# Reading a nanobody interface, swap by swap

The target is an anti-sigma factor antagonist from a Bacteroidales bacterium, possibly just one domain of it: MISINKRDRIDIISINSDRIDALTAENLKNEIARVLNKTHPMVILNLEGVYYIDSTGFGCLLTAYKTARDNYGVLKFACSETKVSESFHILNLNTVFEIFENLEDCIRSFSI

The starting nanobody is: EVQLVESGGGLVQAGGSLRLSCVASGITAGLFVMAWYRQPPGNERDWVATILDDFTQYADSVKGRFTVSRDNAKNTLYLQMNSLEPEDTATYYCWDFDENIWGQGTLVTVSS

Here is the predicted structure of the unmutated complex.
Amino acid sequence: MISINKRDRIDIISINSDRIDALTAENLKNEIARVLNKTHPMVILNLEGVYYIDSTGFGCLLTAYKTARDNYGVLKFACSETKVSESFHILNLNTVFEIFENLEDCIRSFSI
Amino acid sequence: EVQLVESGGGLVQAGGSLRLSCVASGITAGLFVMAWYRQPPGNERDWVATILDDFTQYADSVKGRFTVSRDNAKNTLYLQMNSLEPEDTATYYCWDFDENIWGQGTLVTVSS
């Protein structure tokens, strides 16, 4: 379901699906949780190639966000797809989540 | 077919309270992501509050005065509005993310 690359102390999670919805959310939630289950996780969820997220999918992202916070870590999002980015904004989740237009900008944000 | 119906609006004096309801019909399994918006007379629709599962977020102008909640058994979203001000006068709409639908609105008038 996911692919993981490491960049220094950052785990970069890519989604091997073009959708995060009721069919994928539970399995995805569990896989992301394993990456976040450590002290001070530094994680990017790279949503490149994800064209659709429904409410269940956003619940999955919220669960990941809460898990990172509970472990005193950081979870950031790279989202390059216009429709998904618009969904973050209409839900005002851009004021809660740290969302970047692309992976490179997101990676740079950890060095600042 | 999913329909949203708001109710509970009316005329109230400044400092008063109202509770708005938004009843969803036509079966929206898991009303996970919903929002309240309001449209003041002659103005654009403004975001008021979002509920994602049990996570809530509020516009700064209503924070501490308004509370969003839901009753999944009744497929109903609520907006409890306290310490109302004349600036809260607007037509209030509920919105469902998954179906991308709006209710018809309920008018709230706060007199000074």
């Amino acid at each position: 379901m996911i692919s993981i690359n490491k960049r220094d102390r950052i785990d970069i999670i890519s989604i091997n699906s073009d959708r995060i919805d009721a069919l994928t959310a539970e399995n995805l939630k569990n896989e992301i949780a394993r990456v976040l289950n450590k002290t001070h996780p530094m994680v990017i969820l790279n949503l490149e190639g994800v064209y659709y997220i429904d409410s269940t999918g956003f619940g999955c992202l919220l669960t990941a966000y809460k898990t990172a916070r509970d472990n005193y870590g950081v979870l950031k999002f790279a989202c390059s797809e216009t429709k998904v980015s618009e969904s973050f904004h209409i839900l005002n989740l851009n004021t809660v989540f740290e969302i970047f237009e692309n992976l490179e900008d997101c990676i740079r944000s950890f060095s600042i | 077919e999913v329909q949203l119906v708001e109710s509970g609006g009316g005329l109230v004096q400044a400092g008063g309270s109202l509770r708005l309801s938004c009843v969803a019909s036509g079966i929206t399994a898991g009303l996970f992501v919903m929002a309240w918006y309001r449209q003041p007379p002659g103005n654009e629709r403004d975001w008021v509050a979002t509920i994602l599962d049990d996570f809530t977020q509020y516009a700064d102008s209503v924070k501490g005065r308004f509370t969003v909640s839901r009753d999944n058994a009744k497929n109903t979203l609520y907006l409890q509005m306290n310490s109302l001000e004349p600036e809260d006068t607007a037509t209030y709409y509920c919105w469902d993310f998954d179906e991308n639908i709006w209710g018809q609105g309920t008018l709230v008038t706060v007199s000074s």

The site is mostly helical. The nanobody's binding loops (CDRs) and framework meet a hydrophobic patch of target Phe58, Leu62, Ile90, Leu91, Leu93 and Val96, bordered by polar residues including Asp54, Ser55, Lys66 and Thr95. All structures and binding effects here are computed predictions rather than measurements. Numbering is sequential along each chain, not an antibody scheme, and every swap is in the binder.

## Round 1: Gln57Arg

In CDR2, Gln57 hydrogen-bonds to target Thr95 and rests against target Val96. What does a longer, positive side chain do here?

Prediction: Affinity stays about level. Arginine makes the same contacts, apparently filling the same role. The starting design remains the running best.

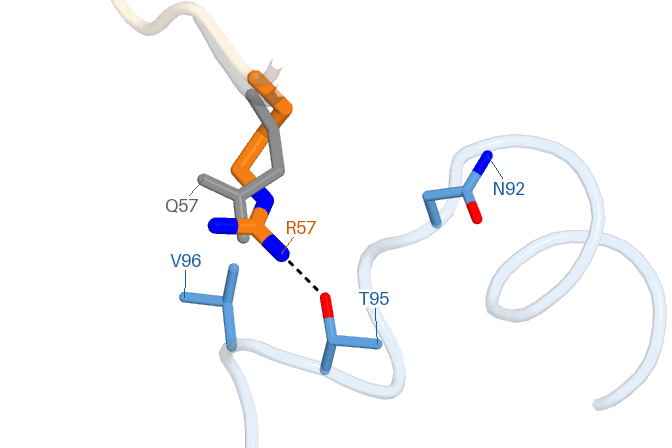
Gln57Arg near target Asn92, Thr95 and Val96, with the old side chain gray, the new one orange and target residues blue. These views use one predicted model apiece and draw its polar contacts as dashes; the text goes by what most predictions agree on, which may be fewer bonds.

## Round 2: Leu52Phe

CDR2's Leu52 nestles against target Phe58, Leu62 and Leu93. How does an aromatic ring fare among them?

Prediction: The swap is predicted to impair binding, and no reliable pose emerges. The rigid ring may be too bulky for this spot. Leucine stays.

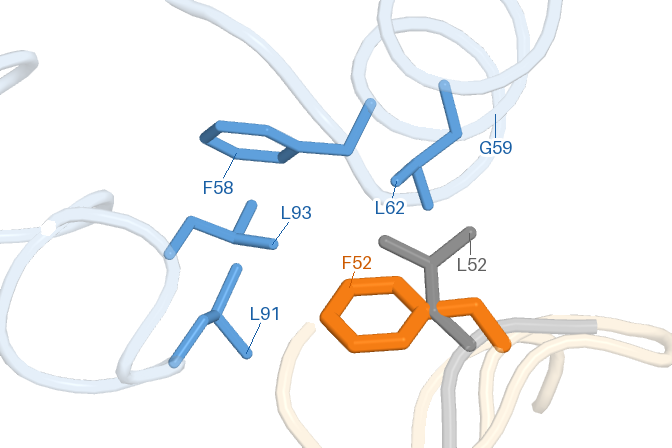
Leu52Phe among target Phe58, Leu62 and Leu93.

## Round 3: Phe32Met, Leu52Phe and Asp98Thr

Phe32 in CDR1 touches target Ser55, and Leu52 sits on the hydrophobic patch. Asp98 in CDR3 hydrogen-bonds to target Ser55's side chain and backbone, close to the like-charged target Asp54. What happens when all three change?

Prediction: Affinity falls, the binder cannot be placed confidently, and the swaps are dropped. Leu52Phe is unfavorable alone and could account for this, leaving the other effects unknown.

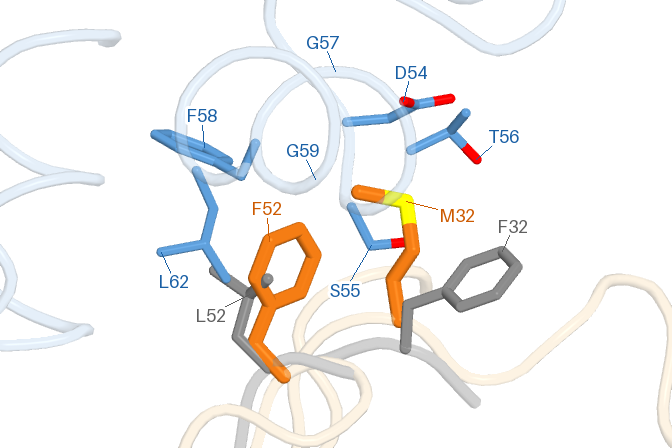
Leu52Phe and Phe32Met, laid onto the earlier design's pose, near target Ser55, Phe58 and Leu62.

## Round 4: Asp53Leu

Asp53 in CDR2 has no steady contact with the target. Does a hydrophobic replacement matter?

Prediction: Binding is essentially unchanged. Leu53 reaches target Gly59, and binder Phe97 now touches target Ile53, but these additions seem to count for little. The running best stands.

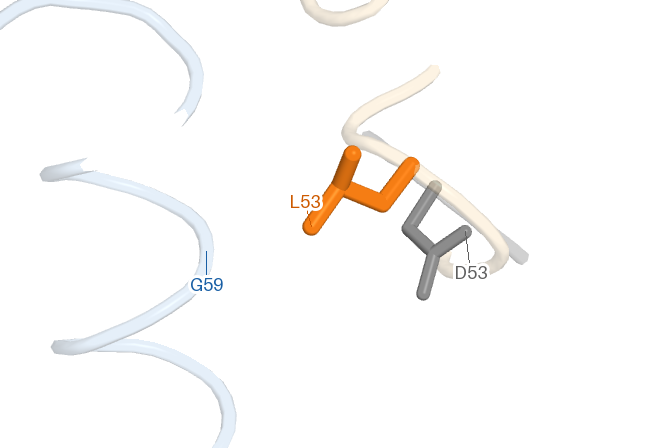
Asp53Leu beside target Gly59.

## Round 5: Asp53Leu and Phe97Tyr

The same swap at the non-contacting Asp53 joins one in CDR3, where Phe97 lies against target Asp54, Ser55, Phe58, Ser87 and Leu91. What follows when that ring gains a hydroxyl?

Prediction: The pair is predicted to improve binding and becomes the running best. Leu53 again meets target Gly59, while Tyr97 hydrogen-bonds to target Ile53's backbone and retains much of the ring's packing. Binder Asp54 loses its salt bridge to target Lys66, and Asp98 loses its bond to the target Ser55 backbone but also its closeness to target Asp54.

Since Asp53Leu alone is neutral, tyrosine probably makes the difference, its hydroxyl suiting the patch's polar edge.

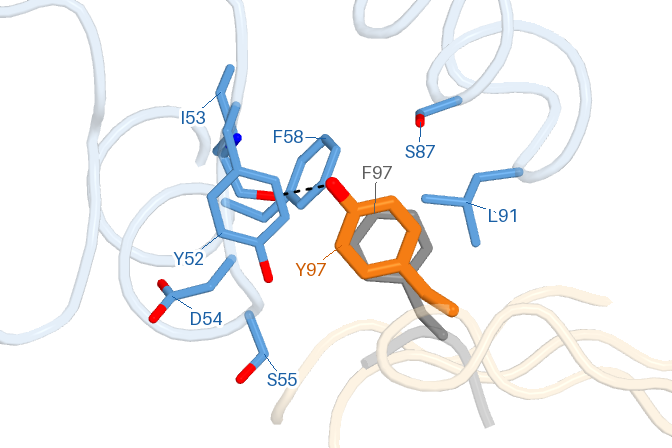
Phe97Tyr among target Ile53, Asp54, Phe58 and Ser87.

## Round 6: Gln57Lys, Tyr97Phe and Glu99Arg

Gln57 now rests only on target Val96, Tyr97 bonds to target Ile53's backbone, and CDR3's Glu99 has no steady partner. How do added positive charge and a return to phenylalanine combine?

Prediction: The variant is less likely to bind, by the model, and is set aside. Lys57 bonds to target Thr95 and Asp98 regains bonds to target Ser55, while Arg99 finds no partner. Phe97 cannot bond to target Ile53, a plausible cause, though three simultaneous swaps leave that open.

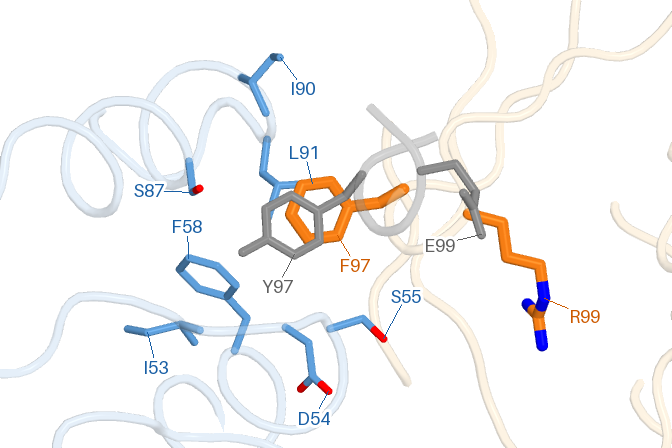
Tyr97Phe and Glu99Arg, with target Ile53, Phe58 and Leu91.

## Round 7: Leu31Asn, Phe55Leu and Gln57Arg

Leu31 in CDR1 makes no lasting contact. In CDR2, Phe55 covers target Leu62 and Val96, and Gln57 also touches target Val96. Where do these three swaps lead?

Prediction: Affinity rises, and all three enter the running best. Asn31 grazes target Ser55, Leu55 keeps the ring's partners, and Arg57 bonds to target Thr95. Elsewhere, Val33's backbone bonds to target Ser55, Leu53 reaches target Leu62, and the salt bridge to target Lys66 returns. Binder Tyr37 and Thr50 lose their bonds to the target backbone at Ile90 and Leu91.

The loops may be settling into a better fit, but no single swap can take the credit.

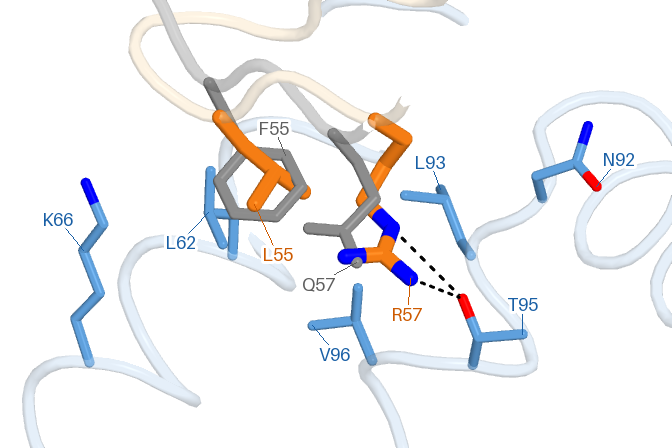
Phe55Leu and Gln57Arg near target Leu62, Thr95 and Val96.

## Round 8: Thr50Asp and Asp54Glu

In CDR2, Thr50 brushes target Leu91, and Asp54 pairs with target Lys66. What comes of adding one negative side chain and lengthening another?

Prediction: Affinity falls sharply, with no dependable pose, so neither swap is kept. Asp50 may bury a charge beside hydrophobic surface, or Glu54 may misalign the salt bridge; the two cannot be separated.

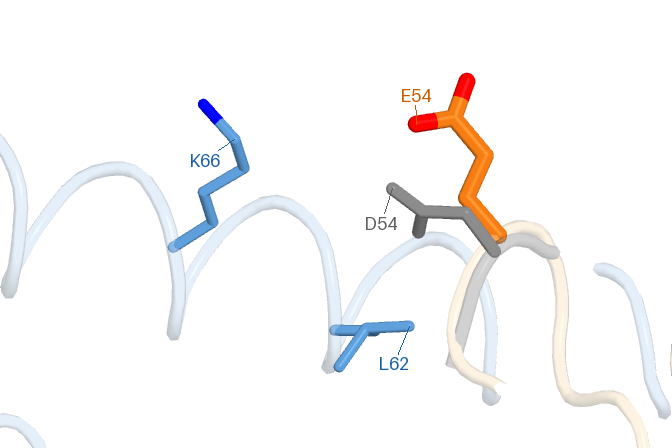
Asp54Glu near target Leu62 and Lys66.

## Round 9: Phe32Gly, Val33Glu and Tyr97Arg

Phe32 now only skims target Ser55. Its CDR1 neighbor Val33 contacts target Ser55 and Leu91, while Tyr97 packs against target Phe58 and Leu91 and bonds to target Ile53 and Ser87. How does the site respond to a glycine and two charges?

Prediction: Binding is far less likely, by the model, and no convincing complex forms. Charges beside target Leu91 are probably costly to strip of water, and glycine may loosen the loop. All three are discarded.

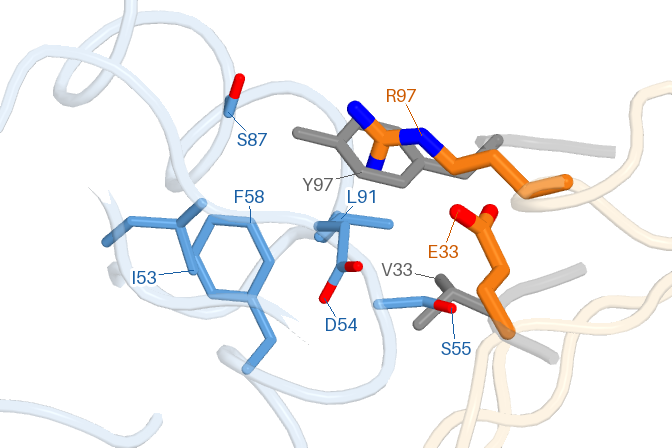
Tyr97Arg and Val33Glu around target Ser55, Phe58 and Leu91.

## Round 10: Leu52Gly and Asp98Ile

Leu52 contacts target Phe58, Leu62 and Leu93, and Asp98 again bonds to target Ser55's side chain and backbone. What if one loses its side chain and the other turns hydrophobic?

Prediction: The pair is predicted to impair binding severely, leaving the pose uncertain, and is dropped. Glycine would leave a hollow, and isoleucine's side chain cannot hydrogen-bond. Either could be responsible.

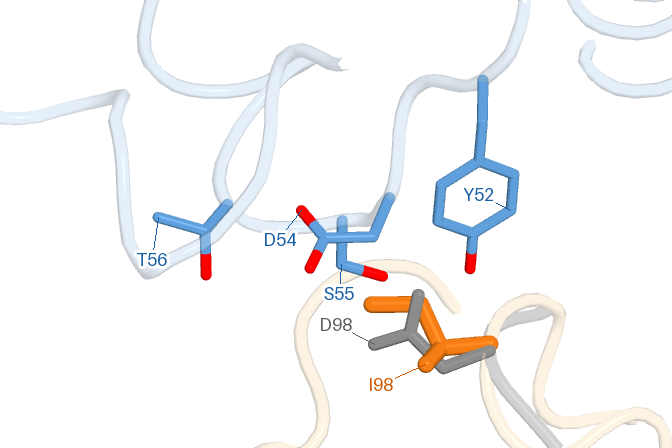
Asp98Ile, laid onto the earlier design's pose, near target Asp54 and Ser55.

## Round 11: Leu52Val

Leu52 still sits against target Phe58, Leu62 and Leu93. Does being one carbon smaller make a difference?

Prediction: Affinity barely moves, and leucine is retained. Val52 touches the same residues only lightly. Thr50 settles onto target Leu91, while Val33 loses its bond to target Ser55. The position seems to tolerate modest shrinkage better than an aromatic ring.

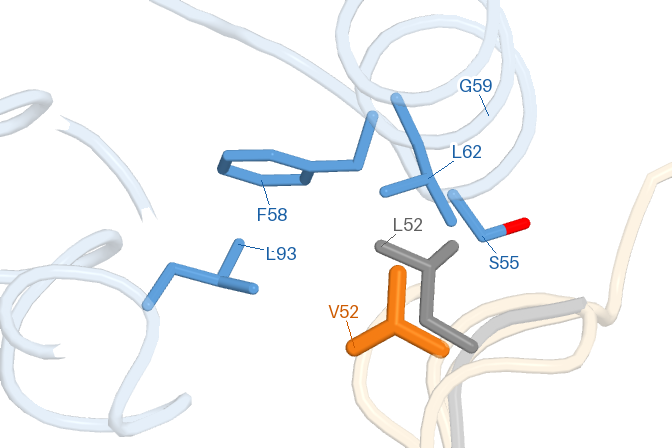
Leu52Val facing target Phe58, Leu62 and Leu93.

## Round 12: Phe32Met

Phe32 has only its glancing contact with target Ser55. What does a flexible hydrophobic chain change?

Prediction: The variant is about as likely to bind, by the model, and is not adopted. Met32 also just grazes target Ser55, and Val33's bond to that serine lapses. The ring appears to contribute little.

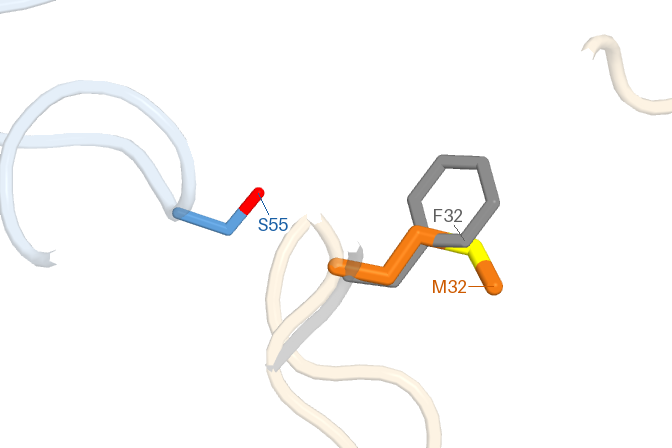
Phe32Met beside target Ser55.

## Round 13: Leu52Phe, Leu55Tyr and Arg57Glu

Leu52 and Leu55 flank target Leu62, and Arg57 bonds to target Thr95 while resting on target Val96. How do two rings and a charge reversal play out in CDR2?

Prediction: Affinity drops steeply, no trustworthy pose remains, and the running best holds. Phe52 is already suspect from round 2. A second ring might add crowding, but the separate effects of Tyr55 and Glu57 are unknown.

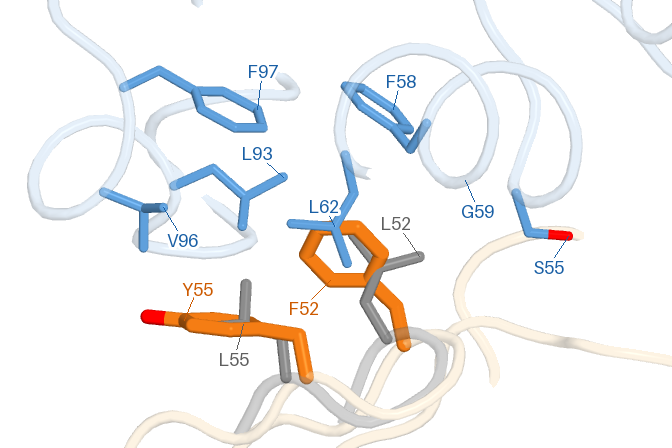
Leu52Phe and Leu55Tyr near target Phe58, Leu62, Leu93 and Val96.

## Round 14: Asp98Met

Asp98 hydrogen-bonds to target Ser55 while lying near the negative target Asp54. What is the net effect of an uncharged replacement?

Prediction: This one swap is predicted to impair binding greatly, and the model finds no secure placement. The bonds to target Ser55 probably outweigh any repulsion, which also fits the failed combinations carrying threonine or isoleucine here. Aspartate stays.

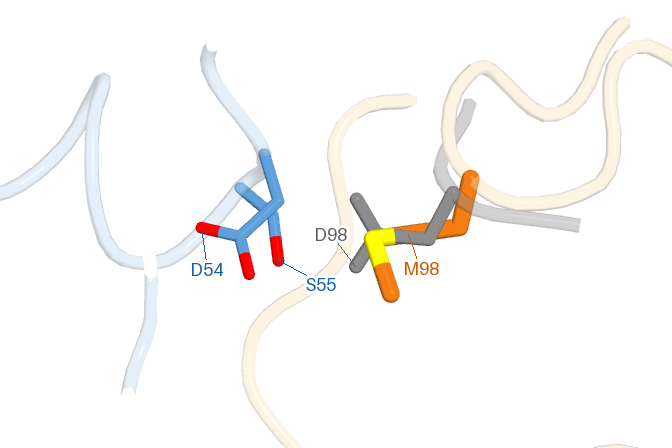
Asp98Met beside target Asp54 and Ser55.

## Round 15: Phe32Lys

Phe32 remains in faint contact with target Ser55. How does a positive charge fare in its place?

Prediction: Affinity rises, making this the running best. Lys32 itself only grazes target Ser55, though Thr50 recovers its bond to target Leu91's backbone. Lysine may suit this peripheral spot better than a hydrophobic residue, but its own contacts do not explain the gain.

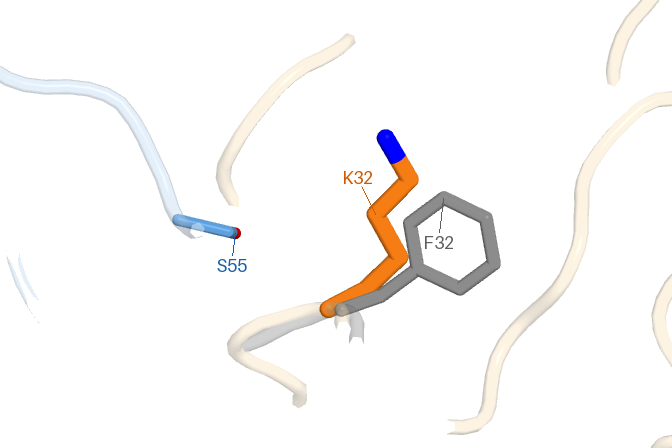
Phe32Lys beside target Ser55.

## Round 16: Met34Leu

Met34 in CDR1 has no consistent contact with the target. Does a branched hydrophobic side chain alter anything?

Prediction: The swap is predicted to improve binding and is kept. Leu34 also stays clear of the target, but Arg57 now touches and hydrogen-bonds to target Asn92, while Thr50 loses its bond to target Leu91. The effect is presumably indirect, perhaps through packing within the nanobody.

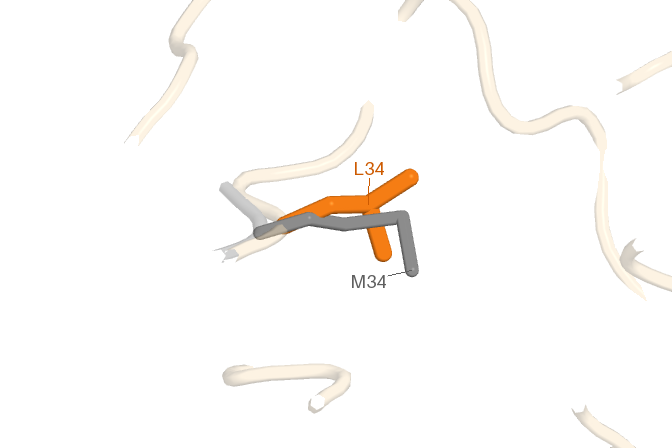
Met34Leu, with no target residue close enough to be drawn.

## What this target wants

The best design overall carries Leu31Asn, Phe32Lys, Met34Leu, Asp53Leu, Phe55Leu, Gln57Arg and Phe97Tyr. Its predicted binding is far better than the starting design's, and its interface is modelled with confidence.

Its sequence is: EVQLVESGGGLVQAGGSLRLSCVASGITAGNKVLAWYRQPPGNERDWVATILLDLTRYADSVKGRFTVSRDNAKNTLYLQMNSLEPEDTATYYCWDYDENIWGQGTLVTVSS

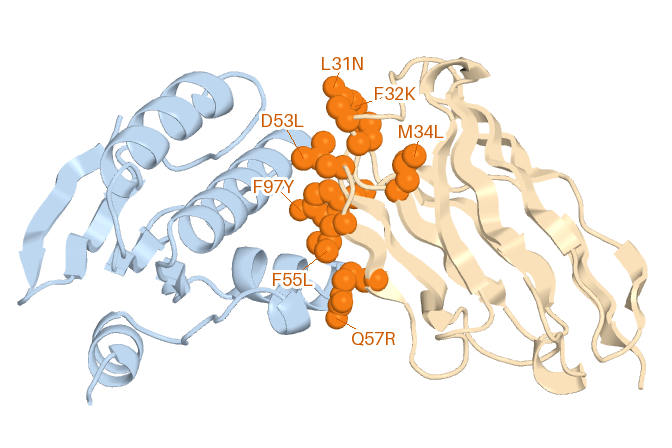
The final complex, with the target pale blue, the binder pale orange and side chains that differ from the start as orange spheres.

The predictions favor medium-sized aliphatic side chains over the target's hydrophobic patch. Binder Leu52 meets target Phe58, Leu62 and Leu93, with valine also tolerated, and Leu53 and Leu55 extend the cover toward target Gly59 and Val96. Val33 and Trp95 lie against target Leu91, and framework Trp47 rests on target Asn92.

Around the patch, they favor well-placed polar groups. Binder Tyr97 combines ring packing with hydrogen bonds to target Ile53 and Ser87, and Asp98 holds target Ser55 despite the nearby like charge. Binder Asp54 pairs with target Lys66, and Arg57 reaches target Asn92 and Thr95. Lys32 and Leu34 are also favored, with little or no direct contact.

The clearest things to avoid are phenylalanine at binder position 52 and trading Asp98 for a hydrophobic residue such as methionine. Glycine at 52 and charges at 33, 50 or 97 also look unfavorable, though that evidence comes only from combined swaps.